# A minibinder against a Lachnospiraceae bS18 acetyltransferase

The surface covered by this binder, on the [ribosomal protein bS18]-alanine N-acetyltransferase from Lachnospiraceae, ran from a short helix and its neighboring loops across several β-strands. It offered exposed aromatic rings, small hydroxyl-bearing residues and a group of acidic side chains. The binder was a helical miniprotein of 88 residues. Binding was never measured, and every structure and outcome described here came from computational prediction.

Target sequence: MEPFIKIRFMEQKDIEQVVKIEQECFSVPWSQKSFEDALLYDTYQFLVAEDENQLLGYIGIIITGTEADITNVAVYSQHRKKGIGQRLVSAALEQVQKQKVEVIFLEVRKSNEKAIRLYKKFQFYPISVRKNYYQSPIEDAIIMSADLSTRKTK

Starting binder sequence: MSEEKRKSLISIKEILEMLAKAVKRDFEPENVEPFLPVLYRRLVYMREERKKFKEFVRKALEEIIKNASNPEHVKIIRDFLKDIEELE

Here is the predicted structure of the unmutated complex.
Amino acid sequence: MEPFIKIRFMEQKDIEQVVKIEQECFSVPWSQKSFEDALLYDTYQFLVAEDENQLLGYIGIIITGTEADITNVAVYSQHRKKGIGQRLVSAALEQVQKQKVEVIFLEVRKSNEKAIRLYKKFQFYPISVRKNYYQSPIEDAIIMSADLSTRKTK
Amino acid sequence: MSEEKRKSLISIKEILEMLAKAVKRDFEPENVEPFLPVLYRRLVYMREERKKFKEFVRKALEEIIKNASNPEHVKIIRDFLKDIEELE
């Protein structure tokens, strides 16, 4: 693969493309205004995967104290199976480690075996289940966490 | 105050400030949706003050959905409010 995929912070100029990714990936997508508003607050941190001005995917993170949550990982269907999701998760973990986060959480559909395998590669492990967390269809969520407290930041 | 309680209180303050800003700025429900798992986790670990925190969270979220544009996002928030009622 020749393209040089770059992972960087989302900027306001990206939001038009981000909304298109959002609409493809989610049945209840965020609006453009909601992304614009979220970028105004330091608690939200979004990273984008880009290849020559084309956005391929994004990841959302929130940081609250010494905890963080991965909120969304979205990759255009035509760009899946190219390791973009893995690169986004890796970059998010590096980012939160720089900010002295001790533990990071996420939720995932119980049936989403691919995502669960990916998260386990990054040392996320199941810690609980929330029944009927997801809708359309109704499905349990597995809550996963990764312990970052023993890692050193540079 | 123990170090564990101090860390928990700092995290709660950040969440409360985010909710207050969301209400003040008339944010749409989707701007608070990513925090719902954080709110739930904090409520599960809170033993004291849970009633006050639930009350604040309920009031803030009800204000946010009051004039929301998208009923599907309103439903997400209302489902969360039902979930935290079960936590007693």
């Amino acid at each position: 693969m020749e393209p040089f995929i770059k992972i960087r912070f989302m900027e306001q100029k990206d939001i038009e493309q981000v909304v298109k990714i959002e609409q493809e990936c989610f049945s209840v997508p965020w609006s453009q205004k909601s992304f614009e508003d979220a970028l105004l607050y330091d608690t939200y941190q979004f990273l984008v995967a880009e290849d020559e001005n084309q956005l391929l995917g994004y990841i959302g993170i929130i940081i609250t104290g010494t905890e963080a949550d991965i909120t969304n990982v979205a990759v255009y269907s035509q760009h899946r199976k190219k390791g973009i999701g893995q690169r986004l998760v890796s970059a998010a973990l590096e980012q939160v480690q720089k900010q002295k986060v001790e533990v990071i959480f996420l939720e995932v559909r119980k049936s989403n075996e691919k995502a669960i395998r990916l998260y386990k590669k990054f040392q996320f492990y199941p810690i609980s289940v929330r029944k009927n967390y997801y809708q359309s269809p109704i499905e349990d969520a597995i809550i996963m966490s990764a312990d970052l407290s023993t890692r050193k930041t540079k | 105050m123990s170090e564990e309680k101090r860390k928990s209180l700092i995290s709660i303050k950040e969440i409360l400030e985010m909710l207050a800003k969301a209400v003040k700025r008339d944010f749409e429900p989707e701007n608070v949706e990513p925090f719902l798992p954080v709110l739930y986790r904090r409520l599960v670990y809170m033993r004291e003050e849970r009633k006050k925190f639930k009350e604040f969270v309920r009031k803030a979220l009800e204000e946010i959905i009051k004039n929301a544009s998208n009923p599907e996002h309103v439903k997400i928030i209302r489902d969360f409010l039902k979930d935290i009622e079960e936590l007693e």

In the starting model, the binder's second helix supplied most of the interface, reaching from the target's Trp30 and Ser34 to its acidic Glu67 and Asp69. The first and fourth helices added contacts on either side. Each variant was made from, and compared with, the best design at that point, called the parent.

## E30D

The E30D variant was scored against the parent, and its predicted binding was judged worse. The binder's Glu30, in the second helix, had rested against the target's Trp30 and Ser34 and hydrogen-bonded to both of those and to Ser31. Aspartate kept the charge and most of the bonds, but lost the bond to the Ser31 side chain and the packing against Ser34. In this pose, a side chain one carbon shorter probably reached the serines less well. The change was dropped.

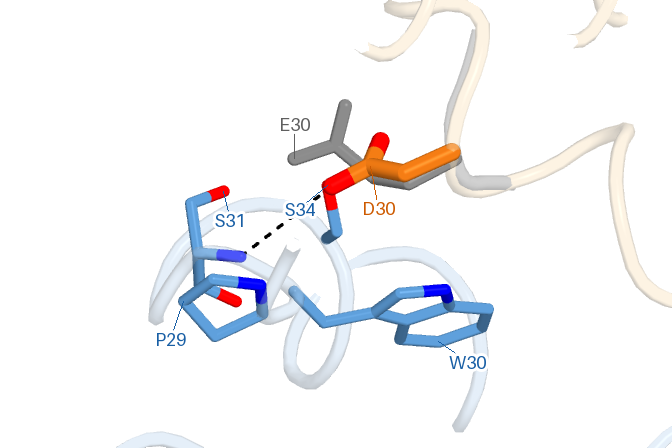
E30D is shown with the target's Pro29, Trp30, Ser31 and Ser34, with the old side chain in gray, the new one in orange and target residues in blue. Dashes in these pictures mark polar contacts in a single prediction; the text counts only contacts that most of the models share.

## Y40K

Checked in silico, Y40K looked like a large downgrade. The binder's Tyr40, also in the second helix, had lain against the target's Arg130. With lysine there, the complex could not be modelled reliably, so there were no new contacts to interpret. An aromatic ring gives arginine a flat face to lean on, whereas lysine brings a like charge, which may explain the loss. Tyrosine stayed.

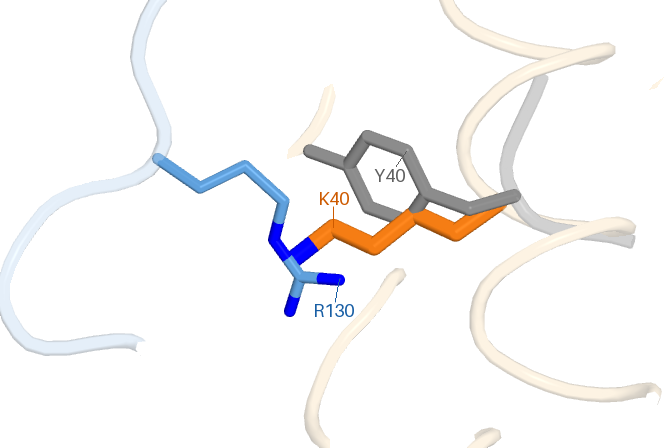
Y40K is shown with the target's Arg130.

## E28D

For E28D, the predicted binding verdict was unfavorable. The binder's Glu28, in the loop before the second helix, only grazed the target's Ser34, and aspartate did the same. The contacts did not explain the result, and the parent was kept.

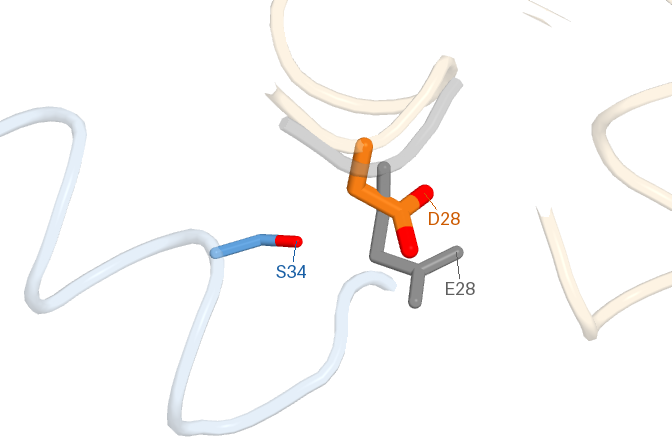
E28D is shown with the target's Ser34.

## E30Q

Scored against the parent, E30Q was predicted to bind worse. Glutamine preserved the length of the binder's Glu30 but removed its charge. The packing and main-chain hydrogen bond with the target's Trp30 survived, while all contact with Ser31 and Ser34 disappeared. The binder's His73 also lost its hydrogen bond to the backbone of the target's Pro29. Length alone was evidently not enough on this parent, perhaps because a carboxylate accepts hydrogen bonds more strongly than an amide. Glutamate remained.

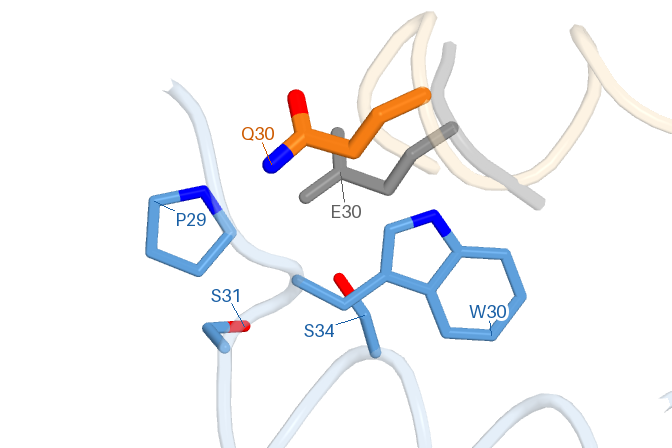
E30Q is shown with the target's Pro29, Trp30, Ser31 and Ser34.

## F35L

F35L looked like a downgrade in the computed comparison. From the second helix, the binder's Phe35 had spanned the target's Thr43, Tyr44, Ile62 and Thr64, whereas leucine reached only Ile62. New contacts from the binder's Met18 to the target's Thr43, and from its Val38 to the target's Asp69, did not make up the difference. The broad ring probably covered this patch better than a smaller, branched side chain could, and it was retained.

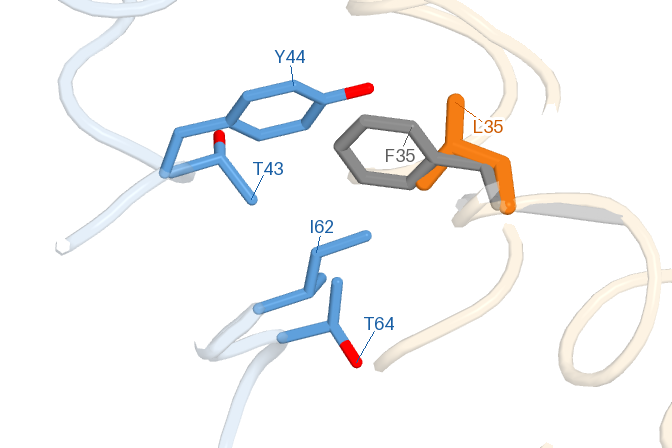
F35L is shown with the target's Thr43, Tyr44, Ile62 and Thr64.

## E72D

For E72D, the modelled binding verdict was favorable. The binder's Glu72, in the fourth helix, had touched the target's Val28, and the shorter aspartate touched it too. With the same charge and the same partner, the contacts offered no clear reason for the gain. E72D became the parent.

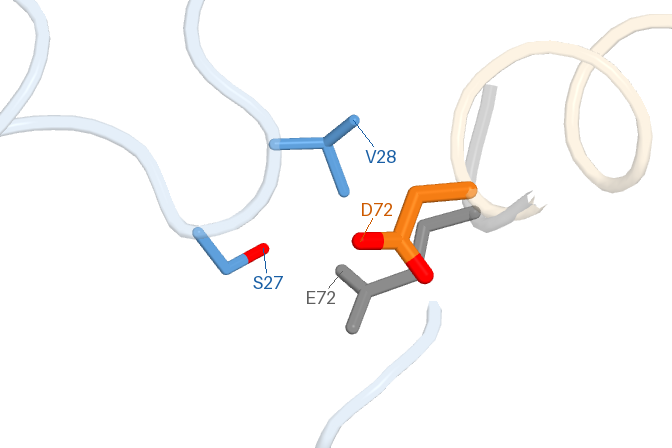
E72D is shown with the target's Ser27 and Val28.

## F27L

The F27L variant was compared with the new parent, and its predicted binding was judged far better. In the parent's model, the binder's loop residue Phe27 had sat against the target's Tyr41 and Tyr44. Leucine kept Tyr41 and met Asp37 in place of Tyr44, and the binder as a whole shifted on the target.

The first helix gained contacts: the binder's Ser8 hydrogen-bonded to the target's Glu67, its Ser11 settled against the same residue, and its Ile15 met the target's Thr64. In exchange, the binder's Pro34 drew away from the target's Trp30, Ile62 and Thr71. The smaller side chain may have let the binder tilt so that the first helix seated more closely, in which case much of the benefit arose far from the change itself. The parent now carried F27L/E72D.

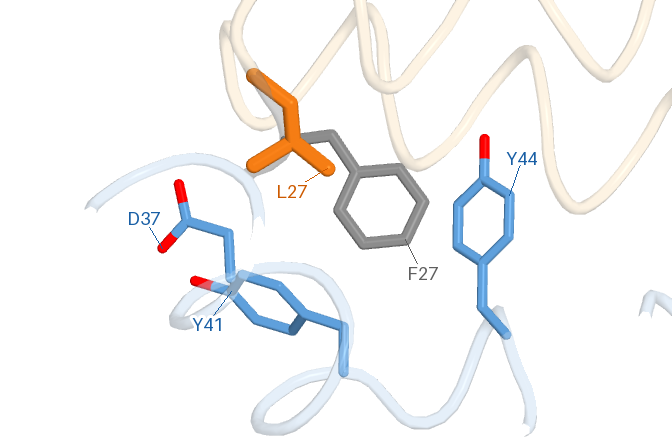
F27L is shown with the target's Asp37, Tyr41 and Tyr44.

## E30D, revisited

Checked in silico on this parent, E30D looked like a wash. Aspartate still lay against the target's Trp30 and Ser34 but made none of the hydrogen bonds of the binder's Glu30. Meanwhile, the binder's Glu28 gained a hydrogen bond to the target's Ser31 and a contact with Lys33, and its Met18 reached the target's Thr64. The neighboring glutamate may have compensated, which would explain why a change that had been costly before the shift was now tolerated. It brought no gain and was not kept.

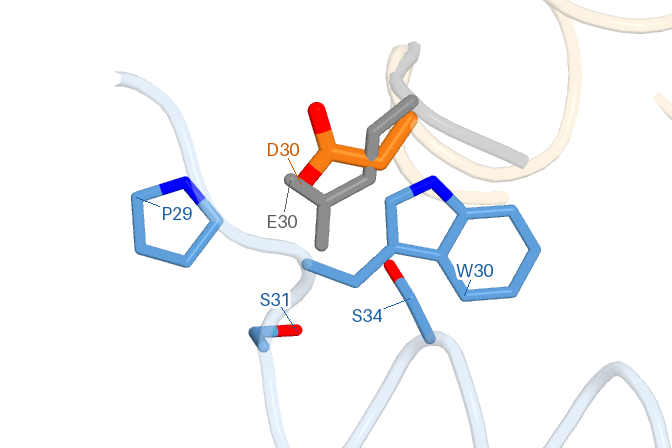
E30D is shown with the target's Pro29, Trp30, Ser31 and Ser34.

## E28D, revisited

On a second look at E28D, the predicted binding verdict was neutral. Glutamate and aspartate at this binder position both made only glancing contact with the target's Ser31, Lys33 and Ser34. The contacts again gave no reason for a preference, nor for the difference from the earlier result. The parent was unchanged.

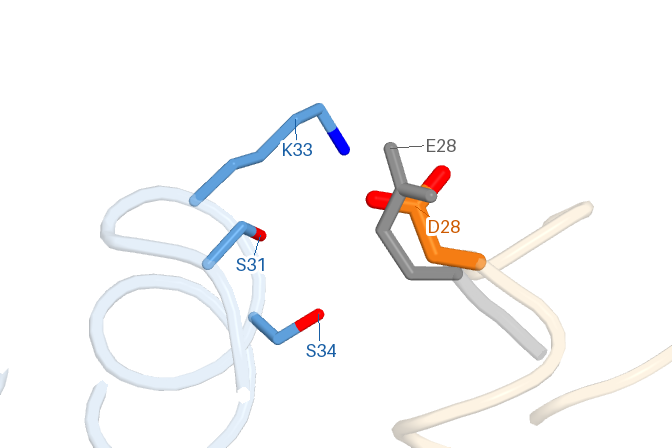
E28D is shown with the target's Ser31, Lys33 and Ser34.

## Y45W

Scored against the parent, Y45W was judged equivalent in predicted binding. The binder's Tyr45, in the second helix, had leaned on the target's Phe105. Tryptophan held that contact and extended to Ile127. The site appeared to have room for a larger ring without rewarding the extra coverage, so tyrosine stayed.

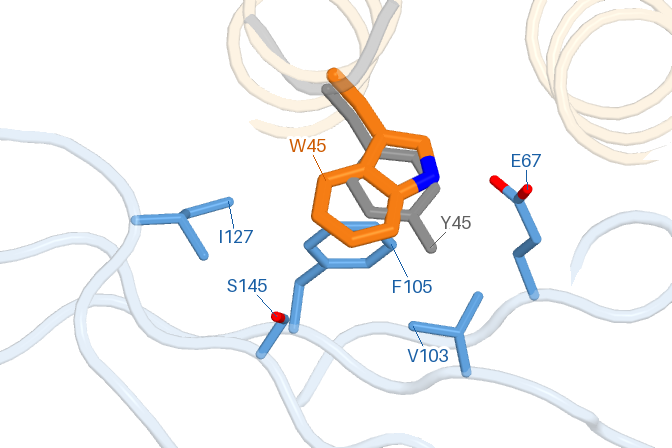
Y45W is shown with the target's Glu67, Val103, Phe105, Ile127 and Ser145.

## S11L

In the computed comparison, S11L looked like a major downgrade. The binder's Ser11, in the first helix, had fitted against the target's Thr64 and Glu67 and hydrogen-bonded to Thr64. Leucine touched only Glu67. The binder also lost the packing of Lys7 against the target's Glu102, the Ser8 bond to the target's Glu67 and the Glu30 main-chain bond to the target's Trp30, although its Pro37 picked up the target's Tyr133. A bulky group with no hydroxyl probably pried the helix away from a tight, polar spot. Serine was retained.

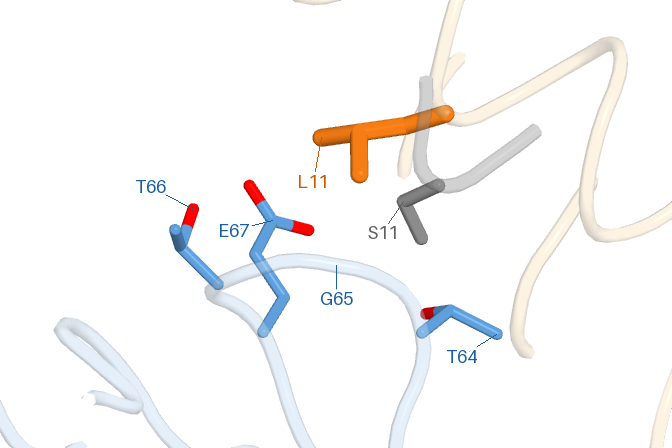
S11L is shown with the target's Thr64, Gly65, Thr66 and Glu67.

## E14W

For E14W, the modelled binding verdict was unfavorable. One helical turn beyond Ser11, the binder's Glu14 had rested on the target's Thr64 and hydrogen-bonded to the backbone of Gly65. Tryptophan kept the Thr64 contact but not the bond. The binder's Ser11 also stopped packing against the target's Thr64, and its Met18 left the target's Thr43. The ring apparently removed a useful acceptor and disturbed its neighbors, and the change was dropped.

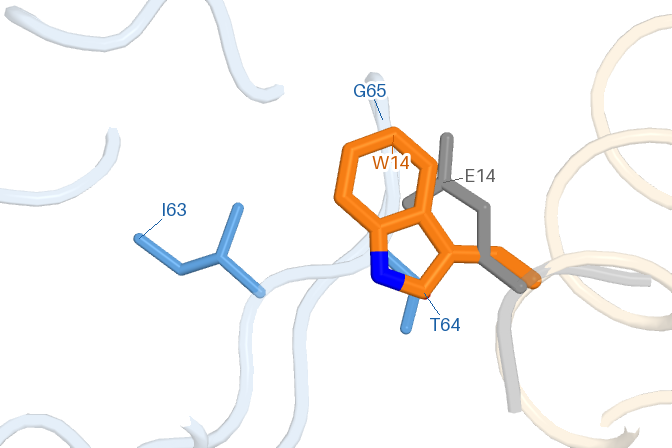
E14W is shown with the target's Ile63, Thr64 and Gly65.

## R25L

The R25L variant was scored against the parent, and its predicted binding was judged far worse. The binder's Arg25, late in the first helix, had lain against the target's Tyr41, as did leucine. The visible differences were elsewhere. The binder's Lys7, Ser8 and Ser11 lost interactions with the target's Glu102, Glu67 and Thr64, respectively, while its Pro34 regained the target's Trp30 and Thr71 and its Pro37 met the target's Glu107.

This resembled a partial reversal of the shift seen with F27L. Arginine's long, charged side chain can lie along an aromatic ring and may have helped hold the newer pose, though the local contacts did not establish that. Arginine stayed.

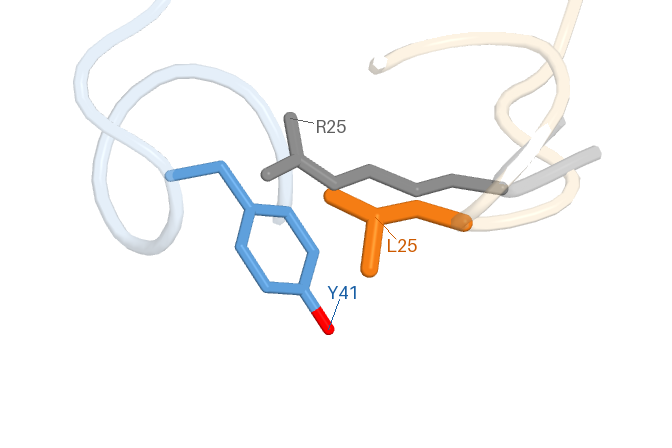
R25L is shown with the target's Tyr41.

## E14F

Checked in silico, E14F looked like a downgrade. Phenylalanine touched the target's Thr64 and Gly65 but could not replace the hydrogen bond from the binder's Glu14 to the Gly65 backbone. The binder's Ser11 again lost its packing against the target's Thr64, though it gained a bond to Glu67. Both aromatic replacements thus shared the same losses, suggesting that this loop favored a polar partner over added bulk. Glutamate remained.

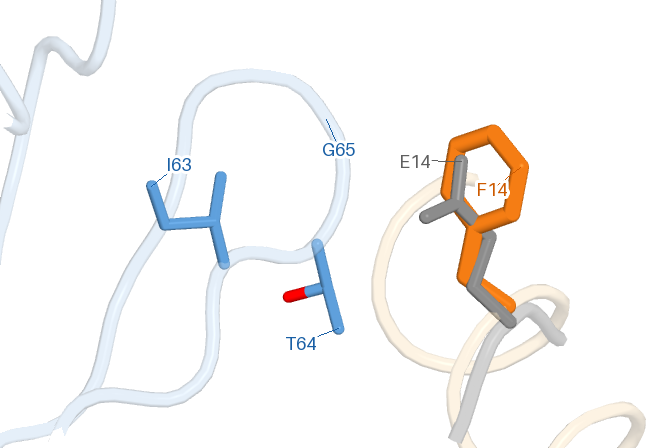
E14F is shown with the target's Ile63, Thr64 and Gly65.

## S8R

For S8R, the predicted binding verdict was neutral. The binder's Ser8, in the first helix, had hydrogen-bonded to the target's Glu67, and arginine lay against that residue and formed a salt bridge instead. The binder's Met18 moved from the target's Thr43 to Thr64, and its Tyr45 gained the target's Val103. The salt bridge may have added little because the binder's Arg42 already paired with the same glutamate. The parent was kept.

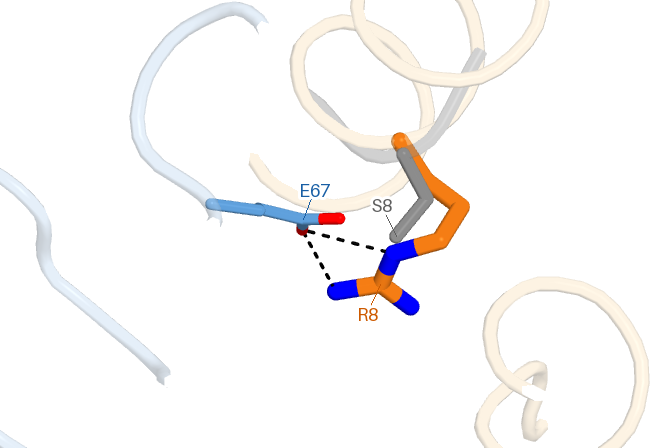
S8R is shown with the target's Glu67.

## The resulting design

The best design carried F27L/E72D. It was predicted to bind far better than the start, and its interface was modelled with confidence.

Final binder sequence: MSEEKRKSLISIKEILEMLAKAVKRDLEPENVEPFLPVLYRRLVYMREERKKFKEFVRKALEEIIKNASNPDHVKIIRDFLKDIEELE

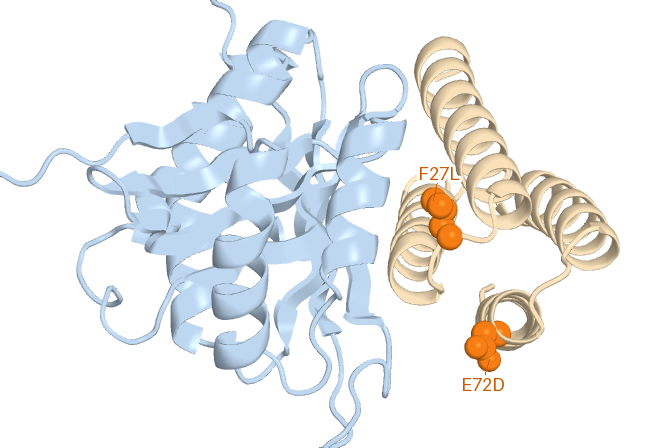
The whole final complex is shown with the target in pale blue, the binder in pale orange and the side chains changed by F27L/E72D as orange spheres.

## What the predictions favored on this target

The predictions favored a binder with its first helix seated against the target's Thr64, Gly65 and Glu67. On the binder, that meant small, polar Ser11, a hydrogen-bond acceptor such as Glu14, and either serine or arginine at position 8. Beside the target's Tyr41, they favored leucine over phenylalanine at binder position 27 and arginine over leucine at 25.

In the second helix, they favored aromatic side chains: Phe35 over the target's Tyr44 and Ile62, and Tyr40 against its Arg130. Either tyrosine or tryptophan at binder position 45 suited the target's Phe105. Glutamate was the safest choice at binder positions 28 and 30, with aspartate tolerated only on the later parent, while aspartate was preferred at 72 for no evident reason. Salt bridges joined the binder's Arg41 and Arg42 to the target's acidic Glu67, Asp69 and Glu107, its Lys7 to the target's Glu102, and its Asp83 to the target's Arg130, but those binder positions were never varied.

The models argued against hydrophobic bulk at binder positions 11 and 14, a smaller side chain at 35, a neutral amide at 30 and a lysine facing the target's Arg130. They gave no reward for extra contacts alone, and they penalized the changes that loosened the first helix from the target.